The target was a phage tail terminator-like protein from Gammaproteobacteria, possibly a single domain of it. The site was a largely helical surface where acidic side chains lay among hydrophobic ones, and the binder was a nanobody of 115 residues.

Target sequence: NRLTQHMFDFDQAQSDIDVRYTNTNHKINTDRPWLKFTINMGQQQVSSIASNPLIRQDGMIDIQIFVGTNTDTLEGYTIADLLIDHFVYAGVEDVVINPPTITSTPRENYYQINVKFPFTYL

Starting nanobody sequence: QVQLQESGGGLVQAGGSLRLSCAVSGISVSDASMYWYRQAPGKQRELVAIIMRVGGPAYADSAKGRFTISRDNTKNTVYLQMDNLKPEDTAVYYCNALFNGHRYWGQGTQVTVSS

The two are predicted to dock like this:
Amino acid sequence: NRLTQHMFDFDQAQSDIDVRYTNTNHKINTDRPWLKFTINMGQQQVSSIASNPLIRQDGMIDIQIFVGTNTDTLEGYTIADLLIDHFVYAGVEDVVINPPTITSTPRENYYQINVKFPFTYL
Amino acid sequence: QVQLQESGGGLVQAGGSLRLSCAVSGISVSDASMYWYRQAPGKQRELVAIIMRVGGPAYADSAKGRFTISRDNTKNTVYLQMDNLKPEDTAVYYCNALFNGHRYWGQGTQVTVSS
């Protein structure tokens, strides 16, 4: 929820980039770069042995960046860098977001860059 | 207090090579994403190469296979090695850093490639 709101803030700040959220039927203009935003939650863990233990939740923010074959692929990496700045360095209250892994996959009609941020709710 | 200073530009014959340097002060290059842009007369500034804080370098299609971005953390310097230069590479080249939500620009260095 908090991470999704943080992604909405990015989306609003970057008006020339379309974002597709999980469980939406939003149509995307594939003639320009667009993003798919997914949050995958991990197991809950107890972070304290005190009489009032803290519950800690790990997970992964999975952002896929899609760039058409008619667009310079460097545009996708620029978007990845803006995401890193927004999630890791600007930060999110009560969430530790670690630097991501970045992978890329050429496809028949587009180039896909995957940006995966590990995170921990505090 | 973040400052970027480009150097290494000049006049070169087509097919030749140049190495641009960007000396950085006020931040560590390992803590920033570093970019090279260029701007030819009468054209919009365009991104040529990026080396991110995490992950390897990436290049514009026009630069792939000819240009190499790198950094030297001990000298706090970013480089752009440009090989097989073409007249269309003629431009002012700018170094740029993205750090803590802010972009910092150098003053640029002129590269001129004669035919």
């Amino acid at each position: 929820n908090r991470l999704t709101q943080h992604m909405f803030d990015f989306d609003q700040a970057q008006s020339d980039i379309d974002v597709r959220y999980t469980n939406t039927n939003h149509k995307i203009n594939t003639d320009r770069p667009w993003l798919k935003f997914t949050i995958n939650m991990g197991q809950q863990q107890v972070s304290s042995i005190a009489s009032n233990p803290l519950i800690r939740q790990d997970g992964m923010i999975d952002i896929q960046i899609f760039v058409g074959t008619n667009t310079d692929t460097l545009e996708g990496y620029t978007i990845a860098d803006l995401l890193i700045d927004h999630f890791v360095y600007a930060g999110v209250e009560d969430v530790v977001i670690n630097p991501p892994t970045i992978t890329s996959t050429p496809r028949e009609n587009y180039y896909q860059i995957n940006v995966k941020f590990p995170f921990t709710y505090l | 207090q973040v400052q970027l200073q480009e150097s290494g530009g000049g006049l070169v014959q087509a097919g030749g090579s140049l190495r641009l340097s960007c000396a950085v002060s006020g931040i560590s290059v390992s803590d920033a994403s570093m970019y090279w842009y260029r701007q030819a007369p009468g054209k919009q500034r365009e991104l040529v190469a990026i080396i991110m804080r995490v992950g390897g370098p990436a290049y514009a299609d026009s630069a792939k296979g000819r240009f190499t971005i790198s950094r030297d953390n001990t000298k706090n310097t970013v480089y752009l090695q440009m090989d097989n230069l073409k007249p269309e590479d003629t431009a002012v080249y700018y170094c740029n850093a993205l750090f803590n939500g802010h972009r910092y620009w150098g003053q640029g260095t002129q590269v001129t490639v004669s035919s």

All structures and outcomes were computed, and none was tested by experiment. Residues were numbered sequentially along each chain, without an antibody numbering scheme.

In the starting model, the binder's Ser33 (CDR1) and Tyr35 hydrogen-bonded to target Asp81, and the backbone of Gly101 (CDR3) to target Asp85. CDR2 lay across target Leu74, Tyr77, Ile84 and Tyr89, while framework Leu47 also met Leu74. Each trial introduced one or more substitutions into the best design so far, termed the reference.

The first trial, p.Val54Phe, replaced a CDR2 valine that rested on target Ile84 and Pro99. The predicted interface was about as good as that of the reference, which was retained. The ring kept both contacts and also reached target Val88, Tyr89 and Pro100, so there appeared to be room for a larger side chain but no reward for it.

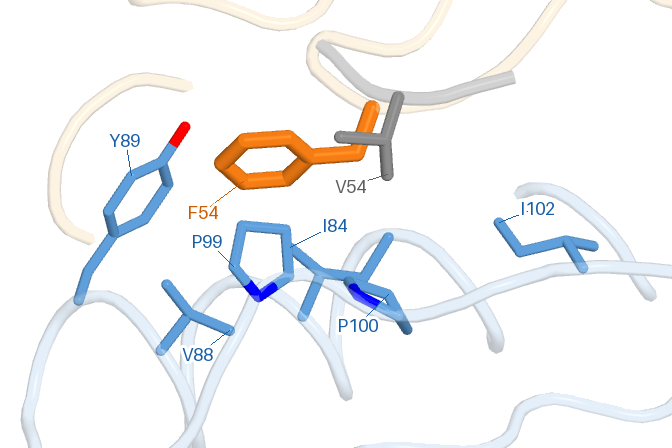
Binder p.Val54Phe beside target Ile84, Val88, Tyr89 and Pro99, with the old side chain in gray, the new one in orange and target residues in blue. Here and below, any dashes link polar atoms that lie close in one sampled model; some don't hold up in repeat predictions, and the text doesn't count them.

In p.Met52Phe/p.Val54Ala/p.Asn100Ser, the same valine was changed along with CDR2 Met52, which packed against target Asp81 and Ile102, and CDR3 Asn100, which grazed target Asp85. All told, the variant was predicted to bind more weakly and was set aside. It could not be placed on the target with confidence. A rigid ring may have fitted poorly where flexible methionine had lain, but the three effects could not be separated.

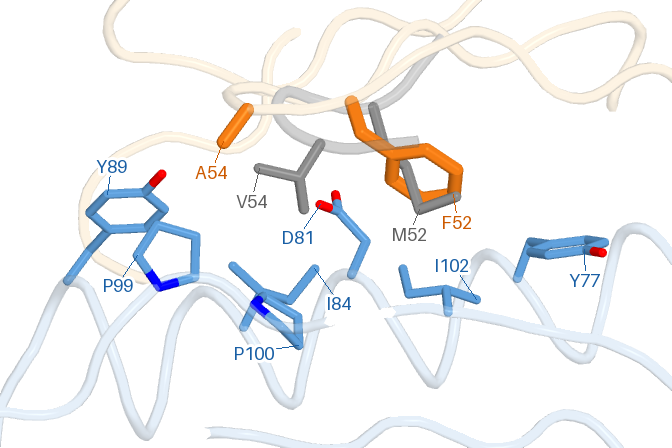
Binder p.Met52Phe/p.Val54Ala near target Asp81, Ile84, Pro99 and Ile102.

The substitution p.Ala58Val enlarged a CDR2 residue that lay against target Tyr77. It helped predicted binding, and the variant became the reference. Valine kept the contact with Tyr77 and added one with target Leu74, probably burying hydrophobic surface that alanine was too short to cover.

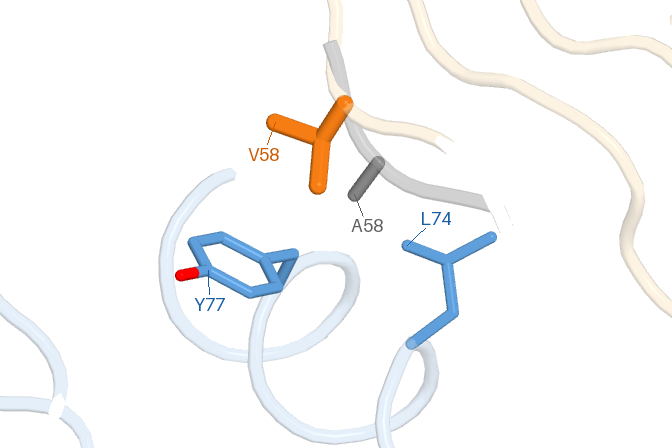
Binder p.Ala58Val with target Leu74 and Tyr77.

The next trial was p.Val54Leu/p.Tyr59Glu/p.Leu98Gln. In the reference, Val54 met target Ile84, Tyr89 and Pro99, CDR2 Tyr59 brushed target Leu74, and CDR3 Leu98 packed against target Asp81 and Leu82. Modelled binding moved downward, and the substitutions were dropped. Leu54 retained only Ile84, Glu59 remained marginal, and Gln98 merely skimmed Asp81, Leu82 and Asp85. Poorer packing at either 54 or 98 could have accounted for the loss.

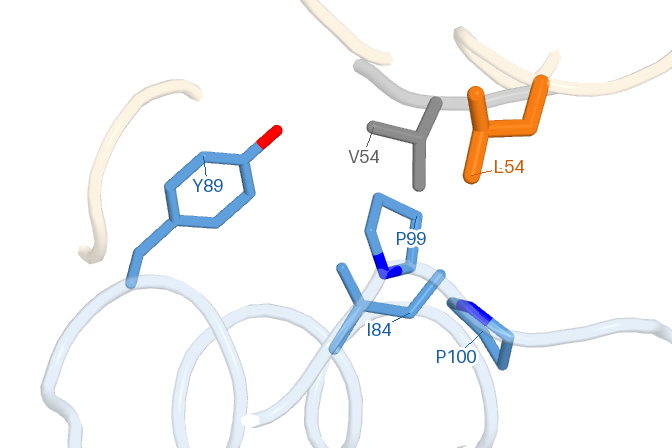
Binder p.Val54Leu near target Ile84, Tyr89 and Pro99.

With p.Tyr35Leu, the binder gave up a tyrosine that lay on target Thr78 and hydrogen-bonded to target Asp81. This variant was predicted to fall far short of the reference and was rejected. No reliable complex emerged. Leucine has neither the reach of the ring nor a hydroxyl for the carboxylate, which suggested that the tyrosine helped anchor the binder.

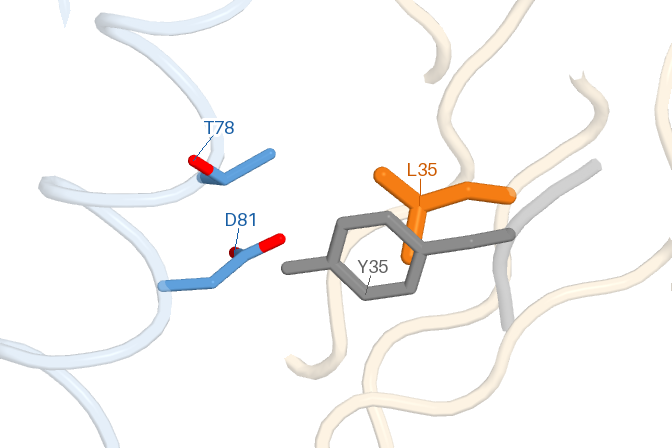
Binder p.Tyr35Leu with target Thr78 and Asp81.

The substitution p.Phe99Arg altered a CDR3 residue that had no consistent contact with the target. The computed interface was likely better than that of the reference, and Arg99 was carried forward. The arginine made only glancing contact with target Asp85, too little to explain the gain, although a positive charge may have suited this acidic surface.

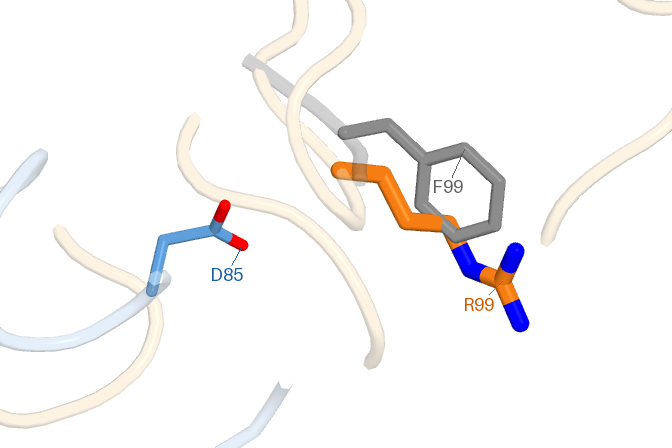
Binder p.Phe99Arg near target Asp85.

Next, p.Leu98Ala shortened the CDR3 side chain lying over target Asp81 and Leu82. Overall, the variant was expected to bind more weakly, so leucine stayed. Alanine scarcely reached Asp81 and lost Leu82, and a new salt bridge from binder Arg53 to Asp81 did not make up the difference. Together with the earlier glutamine variant, this pointed to a need for nonpolar bulk at position 98.

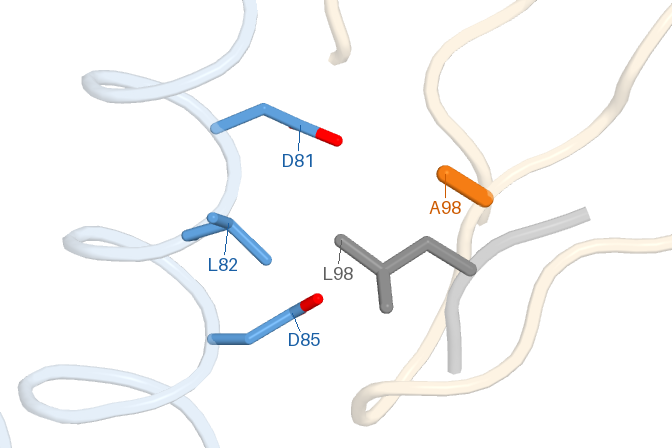
Binder p.Leu98Ala with target Asp81, Leu82 and Asp85.

The trial p.Ser33Asn/p.Arg53Tyr/p.Arg103His involved all three CDRs. Ser33 had hydrogen-bonded to target Asp81, Arg53 had leaned on target Tyr89, and Arg103 had lightly touched target Thr78 and Leu82. The combination severely hurt predicted binding and was discarded. Its position on the target was uncertain. Disturbing the serine's hydrogen bond and removing two arginines near an acidic site were both plausible causes.

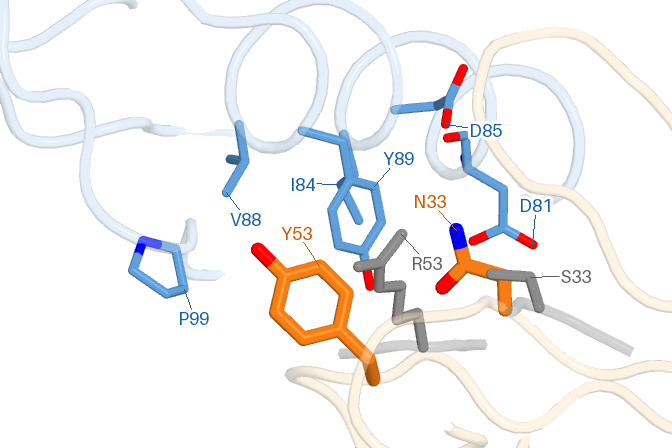
Binder p.Ser33Asn/p.Arg53Tyr near target Asp81, Asp85 and Tyr89.

In p.Ser33Thr/p.Val54Thr/p.Gly101Asn, the residues replaced were the serine bonded to target Asp81, the valine then resting on target Ile84, and the glycine whose backbone bonded to target Asp85. Modelled binding dropped steeply, leaving the reference unchanged. Again, no dependable arrangement was found. Threonine might have crowded position 33 or brought an unwelcome hydroxyl against Ile84, but no single substitution could be blamed.

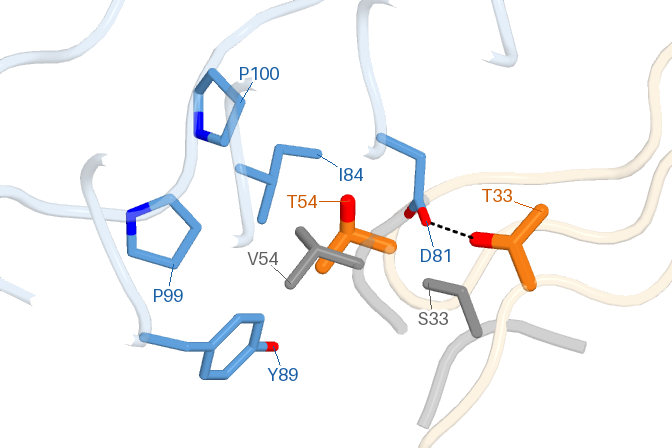
Binder p.Ser33Thr/p.Val54Thr near target Asp81 and Ile84.

The trial p.Ile50Ser/p.Arg53Ser/p.Arg103Asn replaced CDR2 Ile50, which covered target Leu74, Tyr77 and Thr78, as well as the arginine on target Tyr89 and the one near target Thr78 and Leu82. The resulting binder was predicted to underperform the reference by a wide margin and was not kept. Without a trustworthy model of the complex, the cause remained open, since both hydrophobic cover and positive charge had been removed.

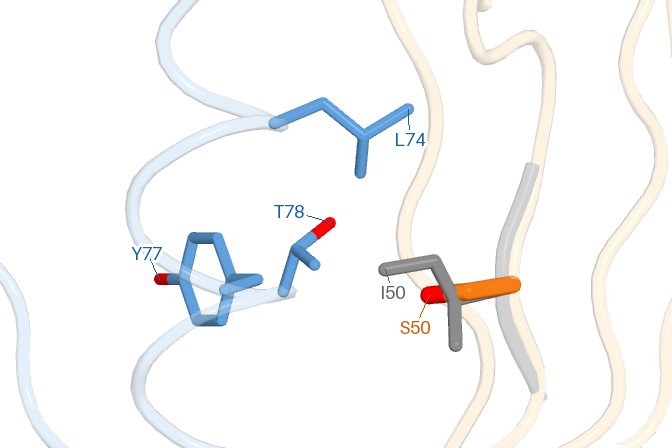
Binder p.Ile50Ser near target Leu74, Tyr77 and Thr78, with the variant superposed on the pose of the reference.

The substitutions p.Val58Leu/p.Asn100Arg/p.Gly101Asp changed the valine on target Leu74 and Tyr77 and two CDR3 residues whose backbones then both hydrogen-bonded to target Asp85. The predicted interface improved on that of the reference, and all three were adopted. Leu58 kept the valine's partners, though binder Ile50 lost Tyr77. Both backbone bonds survived, while Arg100 reached target Ala90 and Asp101 packed against and hydrogen-bonded to target His86. The wider CDR3 contact may have outweighed the repulsion between Asp101 and Asp85, but this trial alone could not assign credit.

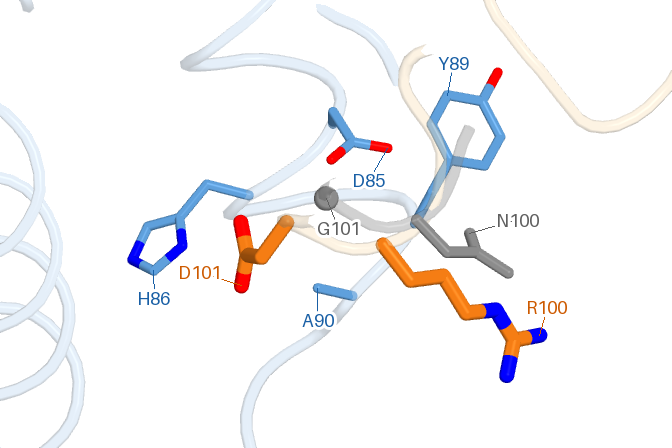
Binder p.Asn100Arg/p.Gly101Asp with target Asp85, His86 and Ala90.

When p.Arg53Tyr was made alone, the arginine it replaced formed a salt bridge with target Asp85 besides lying against target Tyr89. All told, the variant was predicted to bind far more weakly, and arginine was retained. Tyrosine still met Tyr89 but could not form the ion pair. Binder Val54 regained target Pro99, whereas Arg100 and Asp101 lost their packing on target Ala90 and His86. The charge at 53 therefore seemed to help seat CDR3 as well, in keeping with both earlier variants that lacked it.

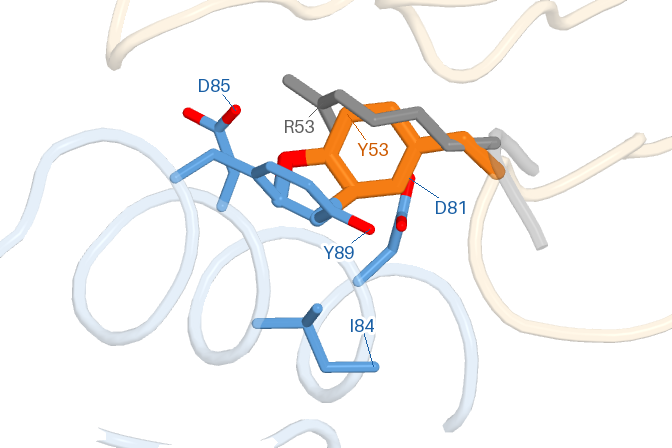
Binder p.Arg53Tyr with target Asp81, Asp85 and Tyr89.

The substitution p.Arg100Ser shortened a residue that bonded to target Asp85 through its backbone and packed against target Ala90. It hurt computed binding and was not adopted. Serine preserved the backbone bond, but the Ala90 contact disappeared, as did the salt bridge from binder Arg53 to Asp85. The long side chain apparently contributed both directly and by steadying nearby interactions.

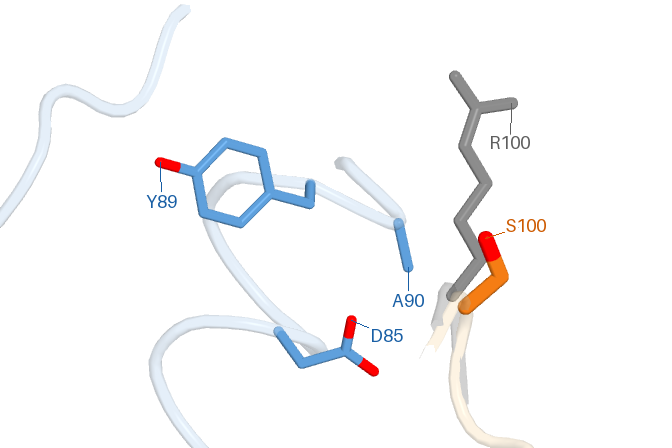
Binder p.Arg100Ser with target Asp85, Tyr89 and Ala90.

The reversion p.Asp101Gly removed the side chain that engaged target His86 and sat close to the like charge of target Asp85. Modelled binding moved downward, so aspartate remained. Glycine kept the backbone bond to Asp85 but lost His86, and the binder's Arg53 salt bridge and Arg100 contact with target Ala90 also went. Engaging the histidine thus seemed worth the electrostatic cost.

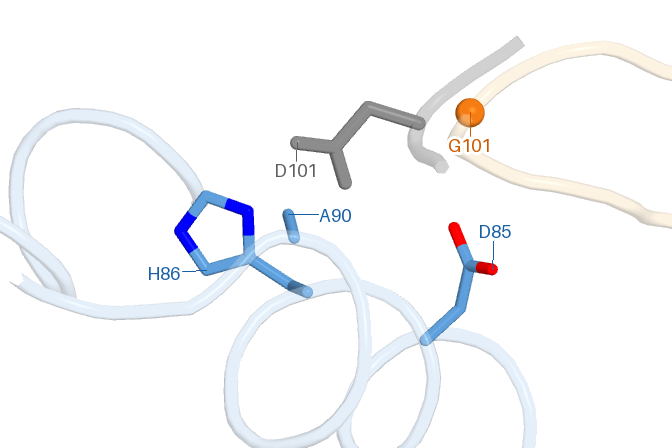
Binder p.Asp101Gly with target Asp85, His86 and Ala90.

With p.Gly55Leu, a side chain was added at a CDR2 position that had made no lasting contact. This binder was predicted to outbind the reference and took its place. Leucine packed against target Tyr77 and Ile102, while binder Arg53 gained packing on target Asp85 and Val54 on target Tyr89. Covering the hydrophobic surface between helix and strand was the likely benefit.

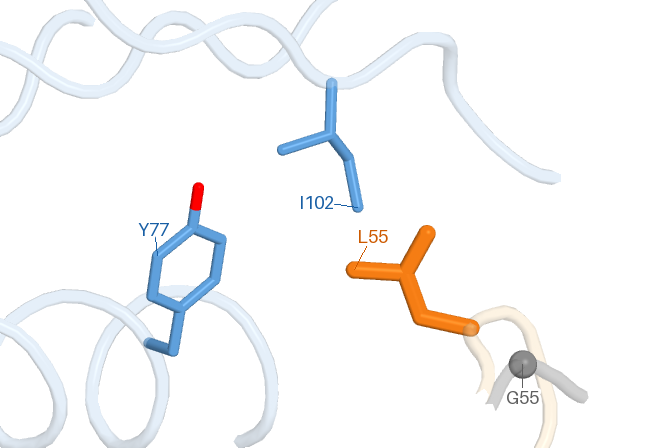
Binder p.Gly55Leu with target Tyr77 and Ile102.

The substitution p.Ile50Pro replaced the isoleucine lying on target Leu74 and Thr78. The predicted interface was roughly equal to that of the reference, which stood. Proline held Leu74 but not Thr78, and the packing just gained by binder Arg53 and Val54 was lost. The contacts did not explain this tolerance, though a compact nonpolar residue may have sufficed here.

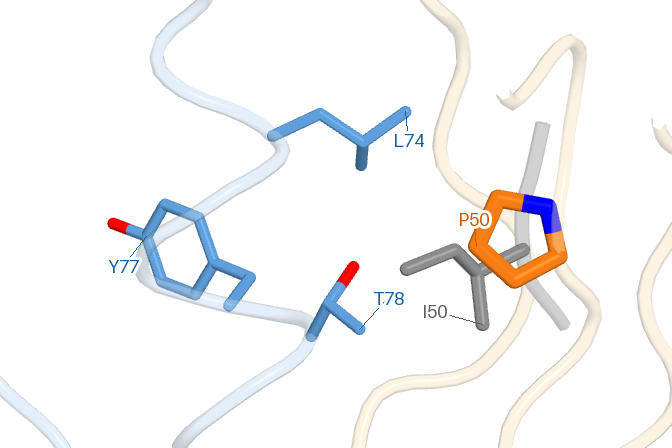
Binder p.Ile50Pro with target Leu74, Tyr77 and Thr78.

The best design overall carried p.Gly55Leu/p.Ala58Leu/p.Phe99Arg/p.Asn100Arg/p.Gly101Asp relative to the start. Its interface was modelled with confidence, and it was predicted to bind far better than the starting nanobody.

Final nanobody sequence: QVQLQESGGGLVQAGGSLRLSCAVSGISVSDASMYWYRQAPGKQRELVAIIMRVLGPLYADSAKGRFTISRDNTKNTVYLQMDNLKPEDTAVYYCNALRRDHRYWGQGTQVTVSS

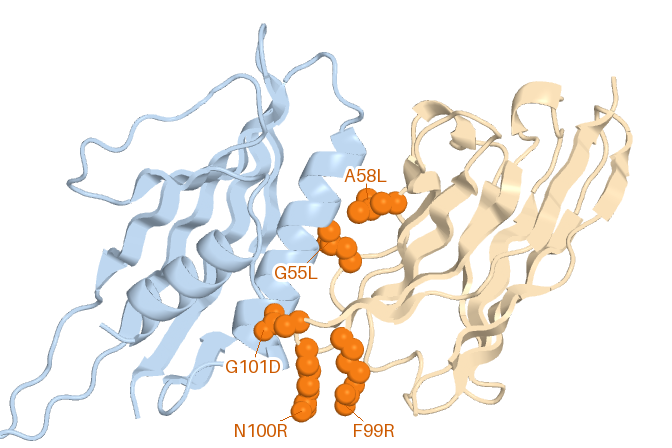
The whole final complex, with the target in pale blue, the binder in pale orange and the side chains that differ from the start as orange spheres.

Taken together, the predictions favored a binder that satisfied the target's Asp81 and Asp85 while covering the hydrophobic surface around them. Asp81 was served by the hydroxyls of binder Ser33 and Tyr35, although only the tyrosine was tested alone. Asp85 was served by a salt bridge from binder Arg53 and by backbone bonds from positions 100 and 101, where arginine and aspartate extended the interface to target Ala90 and His86. Arginine was also preferred to phenylalanine at binder position 99.

Aliphatic side chains were favored at binder positions 55 and 58, over target Leu74, Tyr77 and Ile102, and at 98, over target Leu82. Positions 50 and 54 each tolerated another nonpolar residue without gain. The predictions argued against removing the tyrosine at 35 or the arginine at 53, against shortening the side chains at 98, 100 and 101, and, less certainly because such substitutions came only in combination, against placing polar groups on the hydrophobic contacts.